# Nanobody recognition of a DUF1805 domain protein

The target is a DUF1805 domain-containing protein from *Massilicoli timonensis*, possibly a single domain of it.

Target sequence: MKTMQLHGEYFIAVTIRLPHNEIRLITCTHGILCTAQFSVSFTQEHRSQCVMAIVEQGDSFEELLESQIISCTAAAAAKGITVGMSGEEALFGMFS

Starting nanobody, numbered sequentially along the chain: EVQLVESGGGLVQAGGSLRLSCVASGITVGNHDMAWYRQPPGNERDWVATIGRNYIRYADSVKGRFTVSRDNAKNTLYLQMNSLEPEDTATYYCWDLRSRIWGQGTLVTVSS

Co-folded model of the target and the binder:
Amino acid sequence: MKTMQLHGEYFIAVTIRLPHNEIRLITCTHGILCTAQFSVSFTQEHRSQCVMAIVEQGDSFEELLESQIISCTAAAAAKGITVGMSGEEALFGMFS
Amino acid sequence: EVQLVESGGGLVQAGGSLRLSCVASGITVGNHDMAWYRQPPGNERDWVATIGRNYIRYADSVKGRFTVSRDNAKNTLYLQMNSLEPEDTATYYCWDLRSRIWGQGTLVTVSS
Repeated sequence: MKTMQLHGEYFIAVTIRLPHNEIRLITCTHGILCTAQFSVSFTQEHRSQCVMAIVEQGDSFEELLESQIISCTAAAAAKGITVGMSGEEALFGMFS
Repeated sequence: EVQLVESGGGLVQAGGSLRLSCVASGITVGNHDMAWYRQPPGNERDWVATIGRNYIRYADSVKGRFTVSRDNAKNTLYLQMNSLEPEDTATYYCWDLRSRIWGQGTLVTVSS
């Protein structure tokens, strides 16, 4: 895990190394920007309580930030996060 | 193509005010989260302010002195800078969080 600073705020950049894969996500106290692969590890009940913005692929943290959101949880939508936003835009939407 | 053009920079005495403009094309400013950054001479680019659809945030160093706003009819982002200090001297850039595009910048020099 590494600390990442964007726009004066601190985030945690996480790489999970698996035998045949790597999963990347960026998290803070207000929510999670992650891949579709990671999002399936949550039950529907837990996802309904989480602010999550989901991109298709995250082979680097830059890719997470520049990619378009393909889905988000209801809690994220309540904050104005929508499909088509960039990951960076979605992360800062979590602070609303 | 997305273009952002900053203007309104100049030389101003400490305590003065300036309003910067960022005119956008290729995007609709009201639909994107937009930010102002600044780069002091010889230093890194520092975050100043972000305006989203449901939030506005400021760096601690400018809070209470700077106001970000936008005029959707003119597709323009503004930064009103009051009570300017010499440490506010920098090139100011606008940033579109969605397309991740910078403008060319406008220079603000605050003299004592």

All structures and effects described here come from computation rather than experiment.

## Design 1

If the binder mutations Arg57→Val/Trp95→Lys are made, the nanobody is predicted to bind the target worse. In the starting design, Arg57 of CDR2 lies against target Phe95 and hydrogen-bonds to its backbone, while Trp95 of CDR3 hydrogen-bonds to target Glu88. The variant cannot be placed reliably, so its contacts are unknown. Valine lacks arginine's reach, and lysine, though opposite in charge to Glu88, lacks the broad indole surface. Either loss could matter.

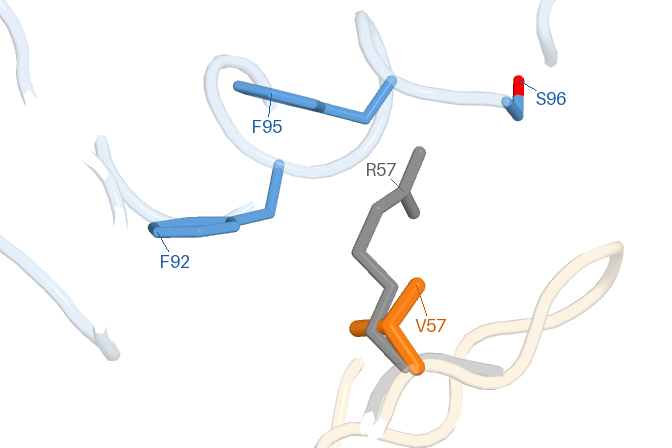
Arg57→Val, overlaid on the earlier pose, near target Phe92, Phe95 and Ser96, with the old side chain gray, the new one orange and target residues blue. Only one of the repeated predictions is pictured each time, with dashes for its possible hydrogen bonds; the text follows the consensus of the predictions, so the two can differ.

## Design 2

The mutant His32→Phe/Asn54→Gln/Leu97→Ser shows diminished predicted binding, and its position on the target is uncertain. Binder His32 in CDR1 and Asn54 in CDR2 only graze the target. Leu97 in CDR3, by contrast, rests against target Glu88, Glu89 and Phe92 and makes a backbone hydrogen bond to Ser86. Losing its nonpolar bulk is a plausible cause, though not an isolated one. The starting design remains the running best.

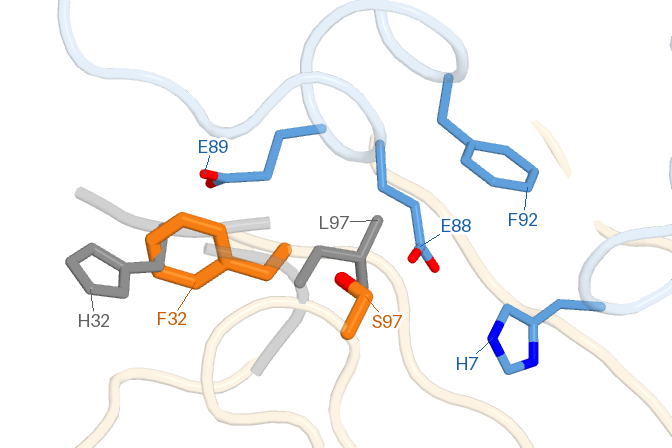
Leu97→Ser and His32→Phe with target His7, Glu88, Glu89 and Phe92.

## Design 3

In silico, the affinity of the Tyr55→Asp/Arg98→Asn/Arg100→Tyr variant declines relative to the running best. No dependable complex emerges. The two CDR3 arginines normally form salt bridges, Arg98 with target Glu89 and Arg100 with target Glu88, and neutral replacements cannot do so. In CDR2, a carboxylate replaces the ring that covers target Phe92 and Ser96. Together the mutations probably make the binder too negative for this acidic surface.

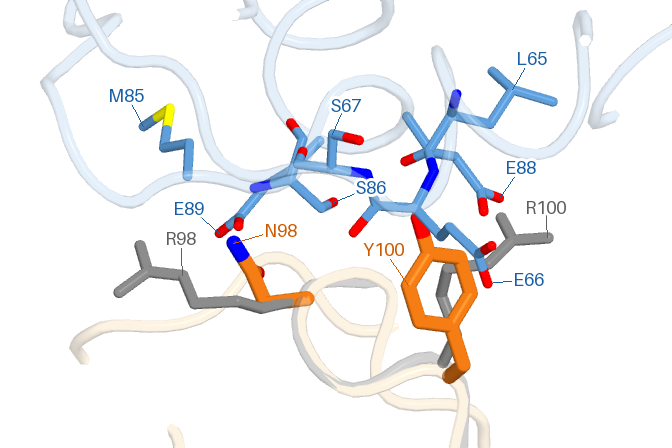
Arg100→Tyr and Arg98→Asn, overlaid on the earlier pose, near target Leu65, Glu66, Met85, Glu88 and Glu89.

## Design 4

With Asp33→Thr/Arg53→Asn/Arg57→Ser, predicted binding goes up. Binder Asp33, in CDR1, holds a negative charge close to target Glu89; threonine removes that likely repulsion and keeps the backbone hydrogen bond. In CDR2, Asn53 makes a backbone hydrogen bond to target Ser96, where arginine only brushed Met85. Ser57 gives up target Phe95 and hydrogen-bonds to Glu9.

Nearby, binder Tyr55 shifts from target Ser96 to Phe95 and also bonds to Glu9. Binder Trp47 gains a bond to the backbone of target His7, while Leu97 loses its contacts with Ser86 and Glu89. The credit cannot be divided among the three mutations, and all are carried into the new running best.

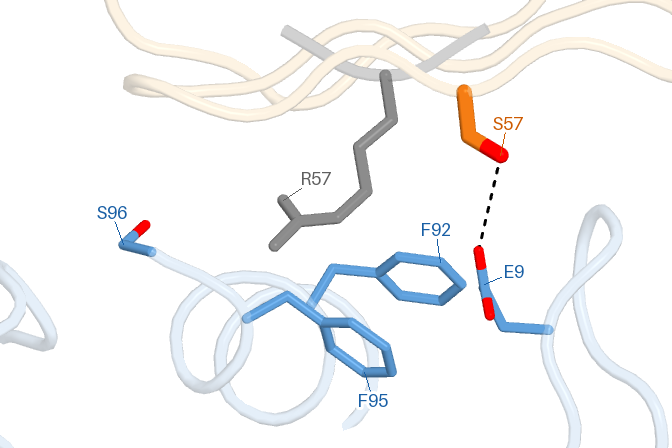
Arg57→Ser with target Glu9, Phe92, Phe95 and Ser96.

## Design 5

As for Ser57→Gly/Leu97→Ile/Arg98→Ile, predicted binding suffers greatly, and the binder finds no settled position. Glycine has no hydroxyl to offer target Glu9, and Ile98 cannot form the salt bridge with Glu89. Ile97 stays nonpolar but branches closer to the backbone, so it may fit differently among target His7, Glu88 and Phe92. Design 4 remains the running best.

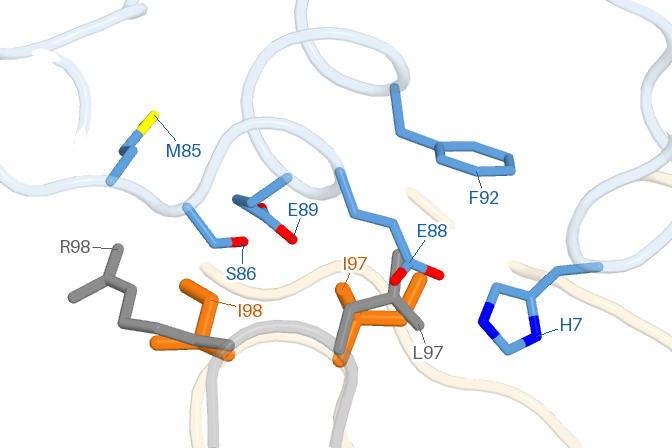
Leu97→Ile and Arg98→Ile with target His7, Glu88, Glu89 and Phe92.

## Design 6

If Tyr55→Met is made, the binder is expected to bind about equally well. Methionine loses the hydrogen bond to target Glu9 but still touches it, and it keeps the contacts with Phe92 and Phe95. Binder Asn54 gains contact with target Ser96, while Thr33 loses its bond to Glu89, and Tyr37 and Trp95 each lose an interaction with His7. The even result suggests that covering the two phenylalanines matters more than the hydroxyl does. The running best keeps tyrosine.

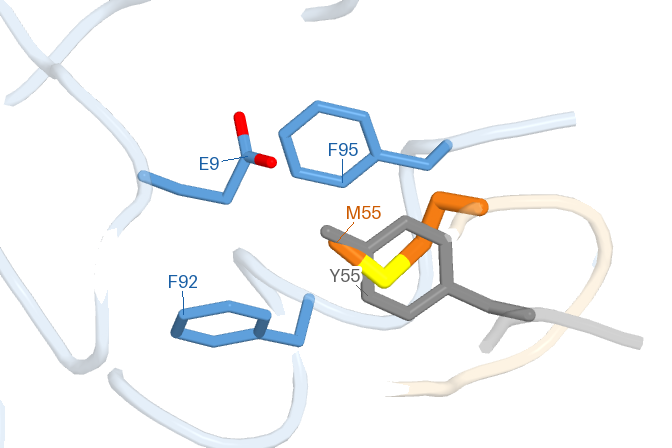
Tyr55→Met with target Glu9, Phe92 and Phe95.

## Design 7

The mutant Asn53→Gln/Arg98→Thr has diminished predicted binding and no trustworthy model of the complex. The bond from binder Asn53 to target Ser96 uses the backbone, which glutamine could in principle also supply. Threonine, however, is too short and uncharged to reproduce the way Arg98 lies along target Glu89 and pairs with it. That loss seems the likelier cause. Neither mutation is kept.

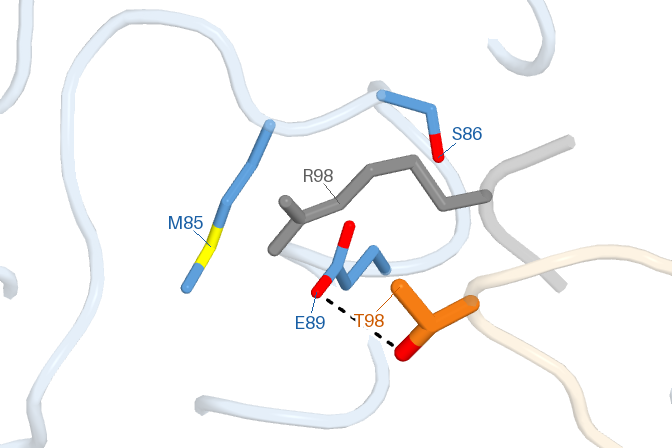
Arg98→Thr with target Met85, Ser86 and Glu89.

## Design 8

In silico, the affinity of the Tyr55→Ser variant falls far below that of the running best. Its placement is unresolved, but this single mutation makes a useful comparison with methionine. Serine keeps a hydroxyl and gives up the bulk that reaches target Phe92 and Phe95; methionine does the reverse and is tolerated. Binder position 55 therefore appears to need a sizeable nonpolar surface, and tyrosine stays.

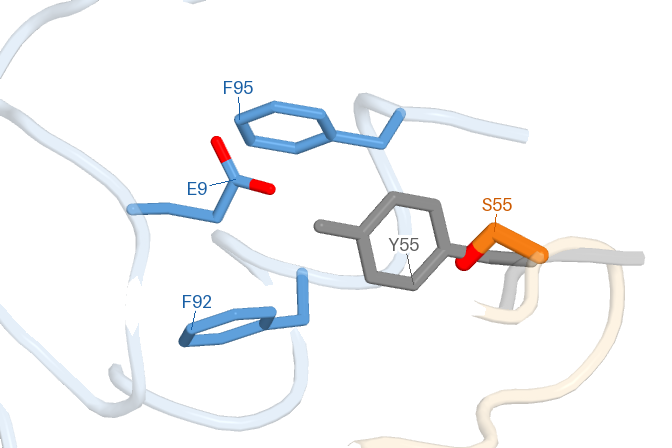
Tyr55→Ser, overlaid on the earlier pose, near target Glu9, Phe92 and Phe95.

## Design 9

With Thr50→Asn/Leu97→Gly/Arg100→Phe, predicted binding goes down sharply, leaving no credible arrangement to inspect. Binder Thr50, in CDR2, and Leu97 both touch target Phe92. Asparagine offers that ring a more polar neighbor, and glycine offers no side chain at all. Phe100 would put an uncharged ring where arginine meets target Glu66 and pairs with Glu88. Any of these could contribute, and none is carried forward.

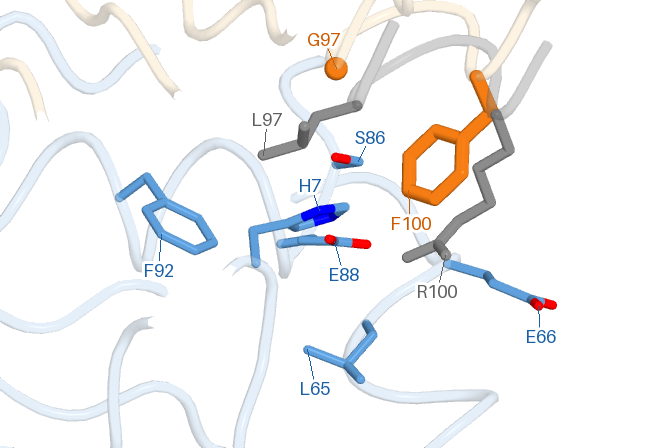
Arg100→Phe and Leu97→Gly with target His7, Glu66, Glu88 and Phe92.

## Design 10

In the case of Ser57→Asn, predicted binding improves. Both side chains hydrogen-bond to target Glu9, so the contacts do not explain the gain. The longer amide may simply meet the carboxylate at a more comfortable distance or angle. Asn57 joins the running best.

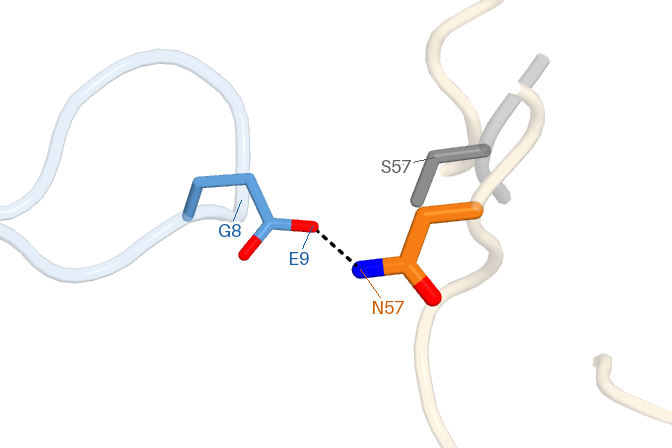
Ser57→Asn with target Gly8 and Glu9.

## Design 11

If Tyr55→Asn/Leu97→Lys is introduced, the binder is predicted to bind far worse. The modelled complex is too uncertain to read. Asn55, like serine, is probably too small and polar to cover target Phe92 and Phe95. Lys97 might seem suited to neighboring target Glu88 and Glu89, but it also brings a charge to the spot where leucine meets Phe92. Design 10 remains the running best.

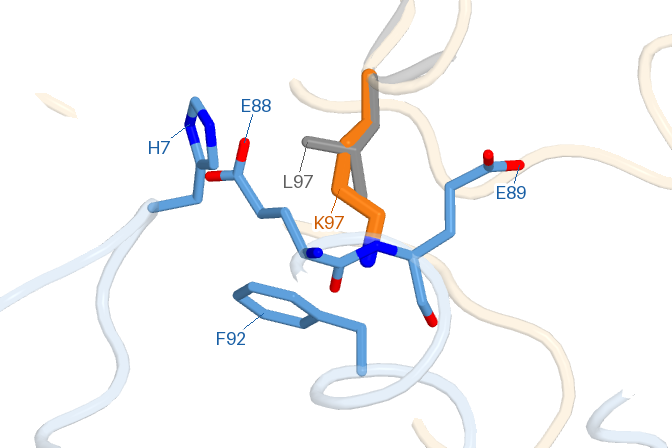
Leu97→Lys, overlaid on the earlier pose, near target His7, Glu88, Glu89 and Phe92.

## Design 12

The mutant Thr33→Ser shows enhanced predicted binding. In the running best, binder Thr33 leans on target Phe92; serine instead sits against Glu89 and restores the backbone hydrogen bond to it. Bonds around target His7 also rearrange. Binder Thr50 moves from its backbone to its side chain, Trp47 lets go of that backbone, and Asn57 takes it up, leaving Glu9. Removing a methyl group may let CDR1 settle closer to Glu89 without adding a repelling charge. Ser33 is carried forward.

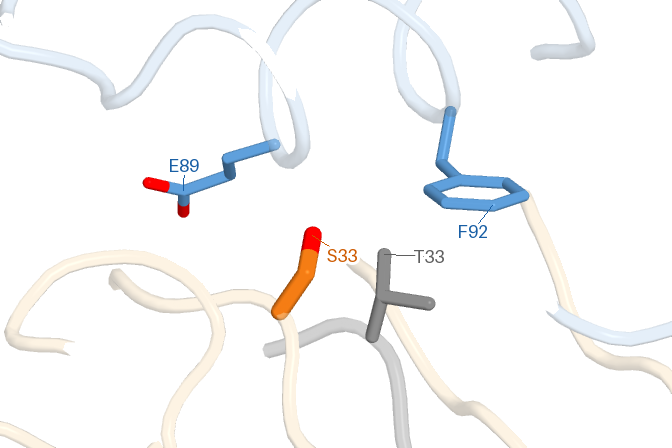
Thr33→Ser with target Glu89 and Phe92.

## Design 13

In silico, the affinity of the Tyr55→Ile/Asn57→Glu/Leu97→Asn variant declines steeply relative to the running best. No binding mode is well defined. Glu57 would bring a negative charge near target Glu9, and Asn97 would replace the leucine nestled among His7, Glu88, Glu89 and Phe92 with a polar group. Ile55 is nonpolar but shorter than tyrosine or methionine, and its own effect cannot be separated. Design 12 stands.

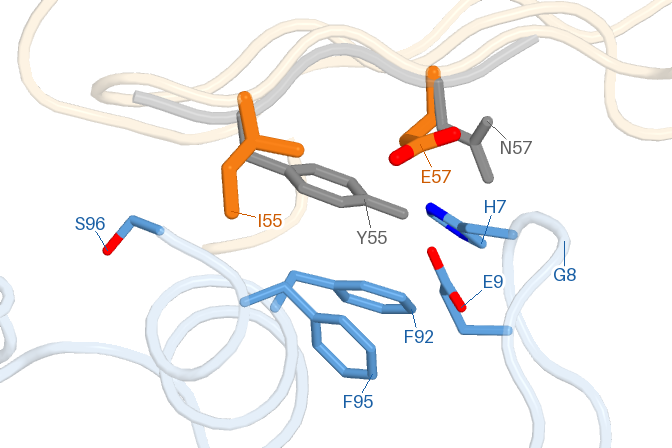
Tyr55→Ile and Asn57→Glu, overlaid on the earlier pose, near target His7, Glu9, Phe92 and Phe95.

## Design 14

With Ser33→Asp/Arg100→Lys, predicted binding drops greatly, and the binder's position becomes doubtful. Aspartate returns the negative charge that sat beside target Glu89 in the starting design. Lys100 keeps a positive charge but lacks the flat, multiply bonding guanidinium of the arginine, which pairs with target Glu88 and lies against Glu66. The pair is not kept, and whether lysine alone would serve remains open.

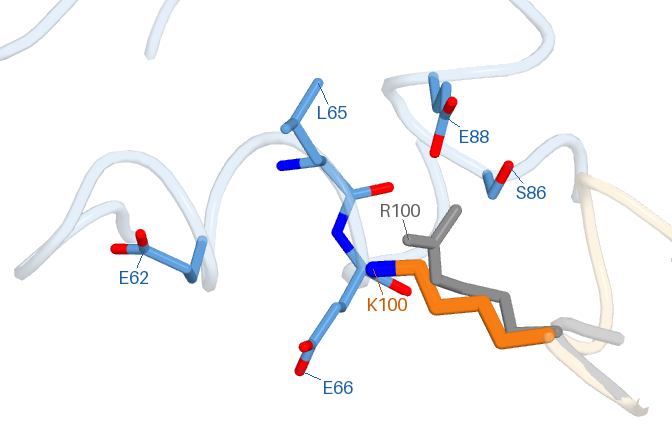
Arg100→Lys, overlaid on the earlier pose, near target Leu65, Glu66, Ser86 and Glu88.

## Design 15

As for Ala35→Ser/Thr50→Val/Asn54→Asp, predicted binding suffers badly. Binder Ser35, in CDR1, gains a hydrogen bond to target His7, which alanine hardly reaches. Val50 touches His7 and Phe92 but cannot make threonine's hydrogen bond to the histidine. Asp54 retains only a glancing contact with target Ser96 and adds negative charge near an acidic target. These modest changes do not clearly account for so large a decline. Design 12 remains the running best.

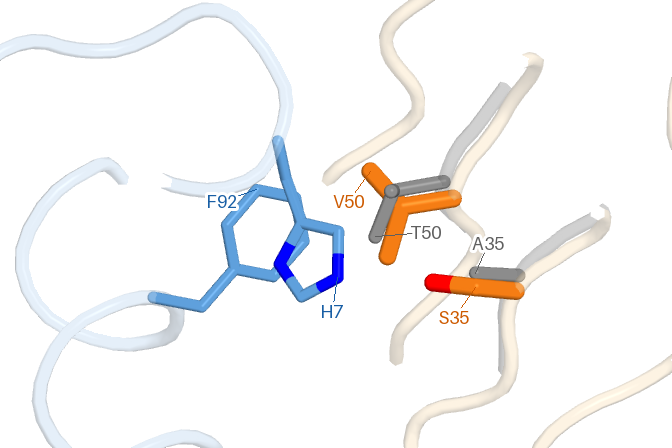
Thr50→Val and Ala35→Ser with target His7 and Phe92.

## Design 16

If Tyr55→Met/Asn57→Arg is made, the binder is predicted to bind better. Met55 leaves target Glu9 and stretches across Phe92, Gly93, Phe95 and Ser96. Arg57 exchanges a bond to the backbone of target His7 for a salt bridge with Glu9, and also rests on Phe92. Elsewhere, binder Thr50 gains contact with Phe92 and Arg100 bonds to the backbone of target Leu65, while Tyr37 loses His7 and Leu97 loses Phe92.

The two mutations may be complementary. In the starting design, with tyrosine at position 55, Arg57 contacts target Phe95 instead, so methionine may free Glu9 for a charged partner. Arginine is not tested alone in this background, and both mutations are kept.

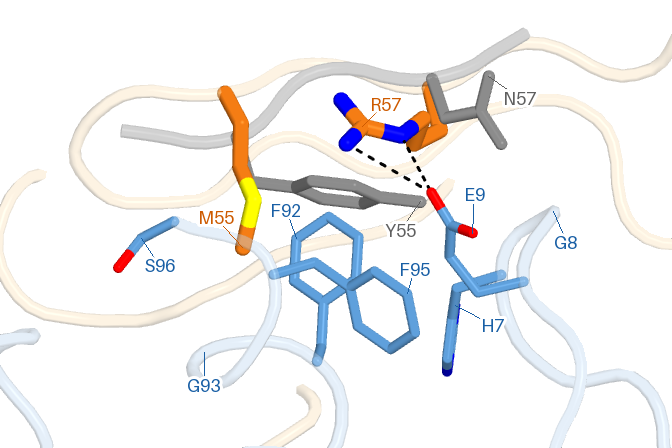
Tyr55→Met and Asn57→Arg with target Glu9, Phe92, Gly93, Phe95 and Ser96.

## What the target wants from a binder

Design 16 is the best overall, with a confidently modelled interface and far better predicted binding than the start. Because position 57 returns to arginine, its net mutations are Asp33→Ser/Arg53→Asn/Tyr55→Met.

Final sequence: EVQLVESGGGLVQAGGSLRLSCVASGITVGNHSMAWYRQPPGNERDWVATIGNNMIRYADSVKGRFTVSRDNAKNTLYLQMNSLEPEDTATYYCWDLRSRIWGQGTLVTVSS

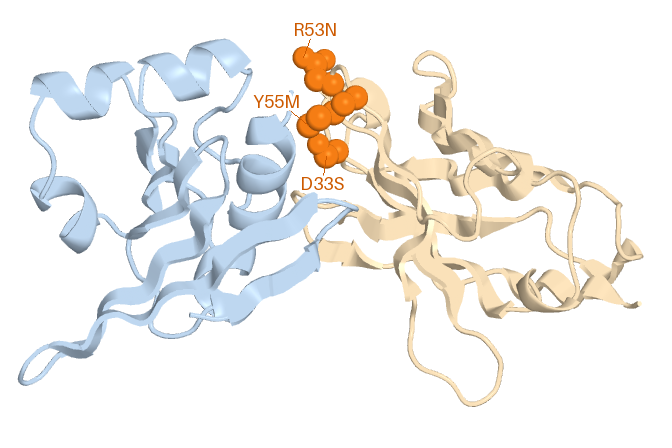
The whole final complex, with the target pale blue, the binder pale orange and the side chains that differ from the start as orange spheres.

The predictions favor positive charges facing the target's glutamates: binder Arg98 at Glu89, Arg100 at Glu88 and, alongside Met55, Arg57 at Glu9. Binder position 33, also beside Glu89, does best small and neutral, with serine ahead of threonine.

For the nonpolar patch at target Phe92 and Phe95, they favor a long or aromatic side chain at binder position 55, either methionine or tyrosine. Around target His7, the best model uses hydrogen bonds from framework Trp47 and from Thr50, together with nonpolar contact from Leu97, while binder Trp95 lies against target Glu88.

The predictions argue against a small polar residue at position 55, acidic residues near the target's glutamates, and replacing Leu97, Arg98 or Arg100. Only the first warning rests on a single mutation; the others are inferred from designs that change several positions at once.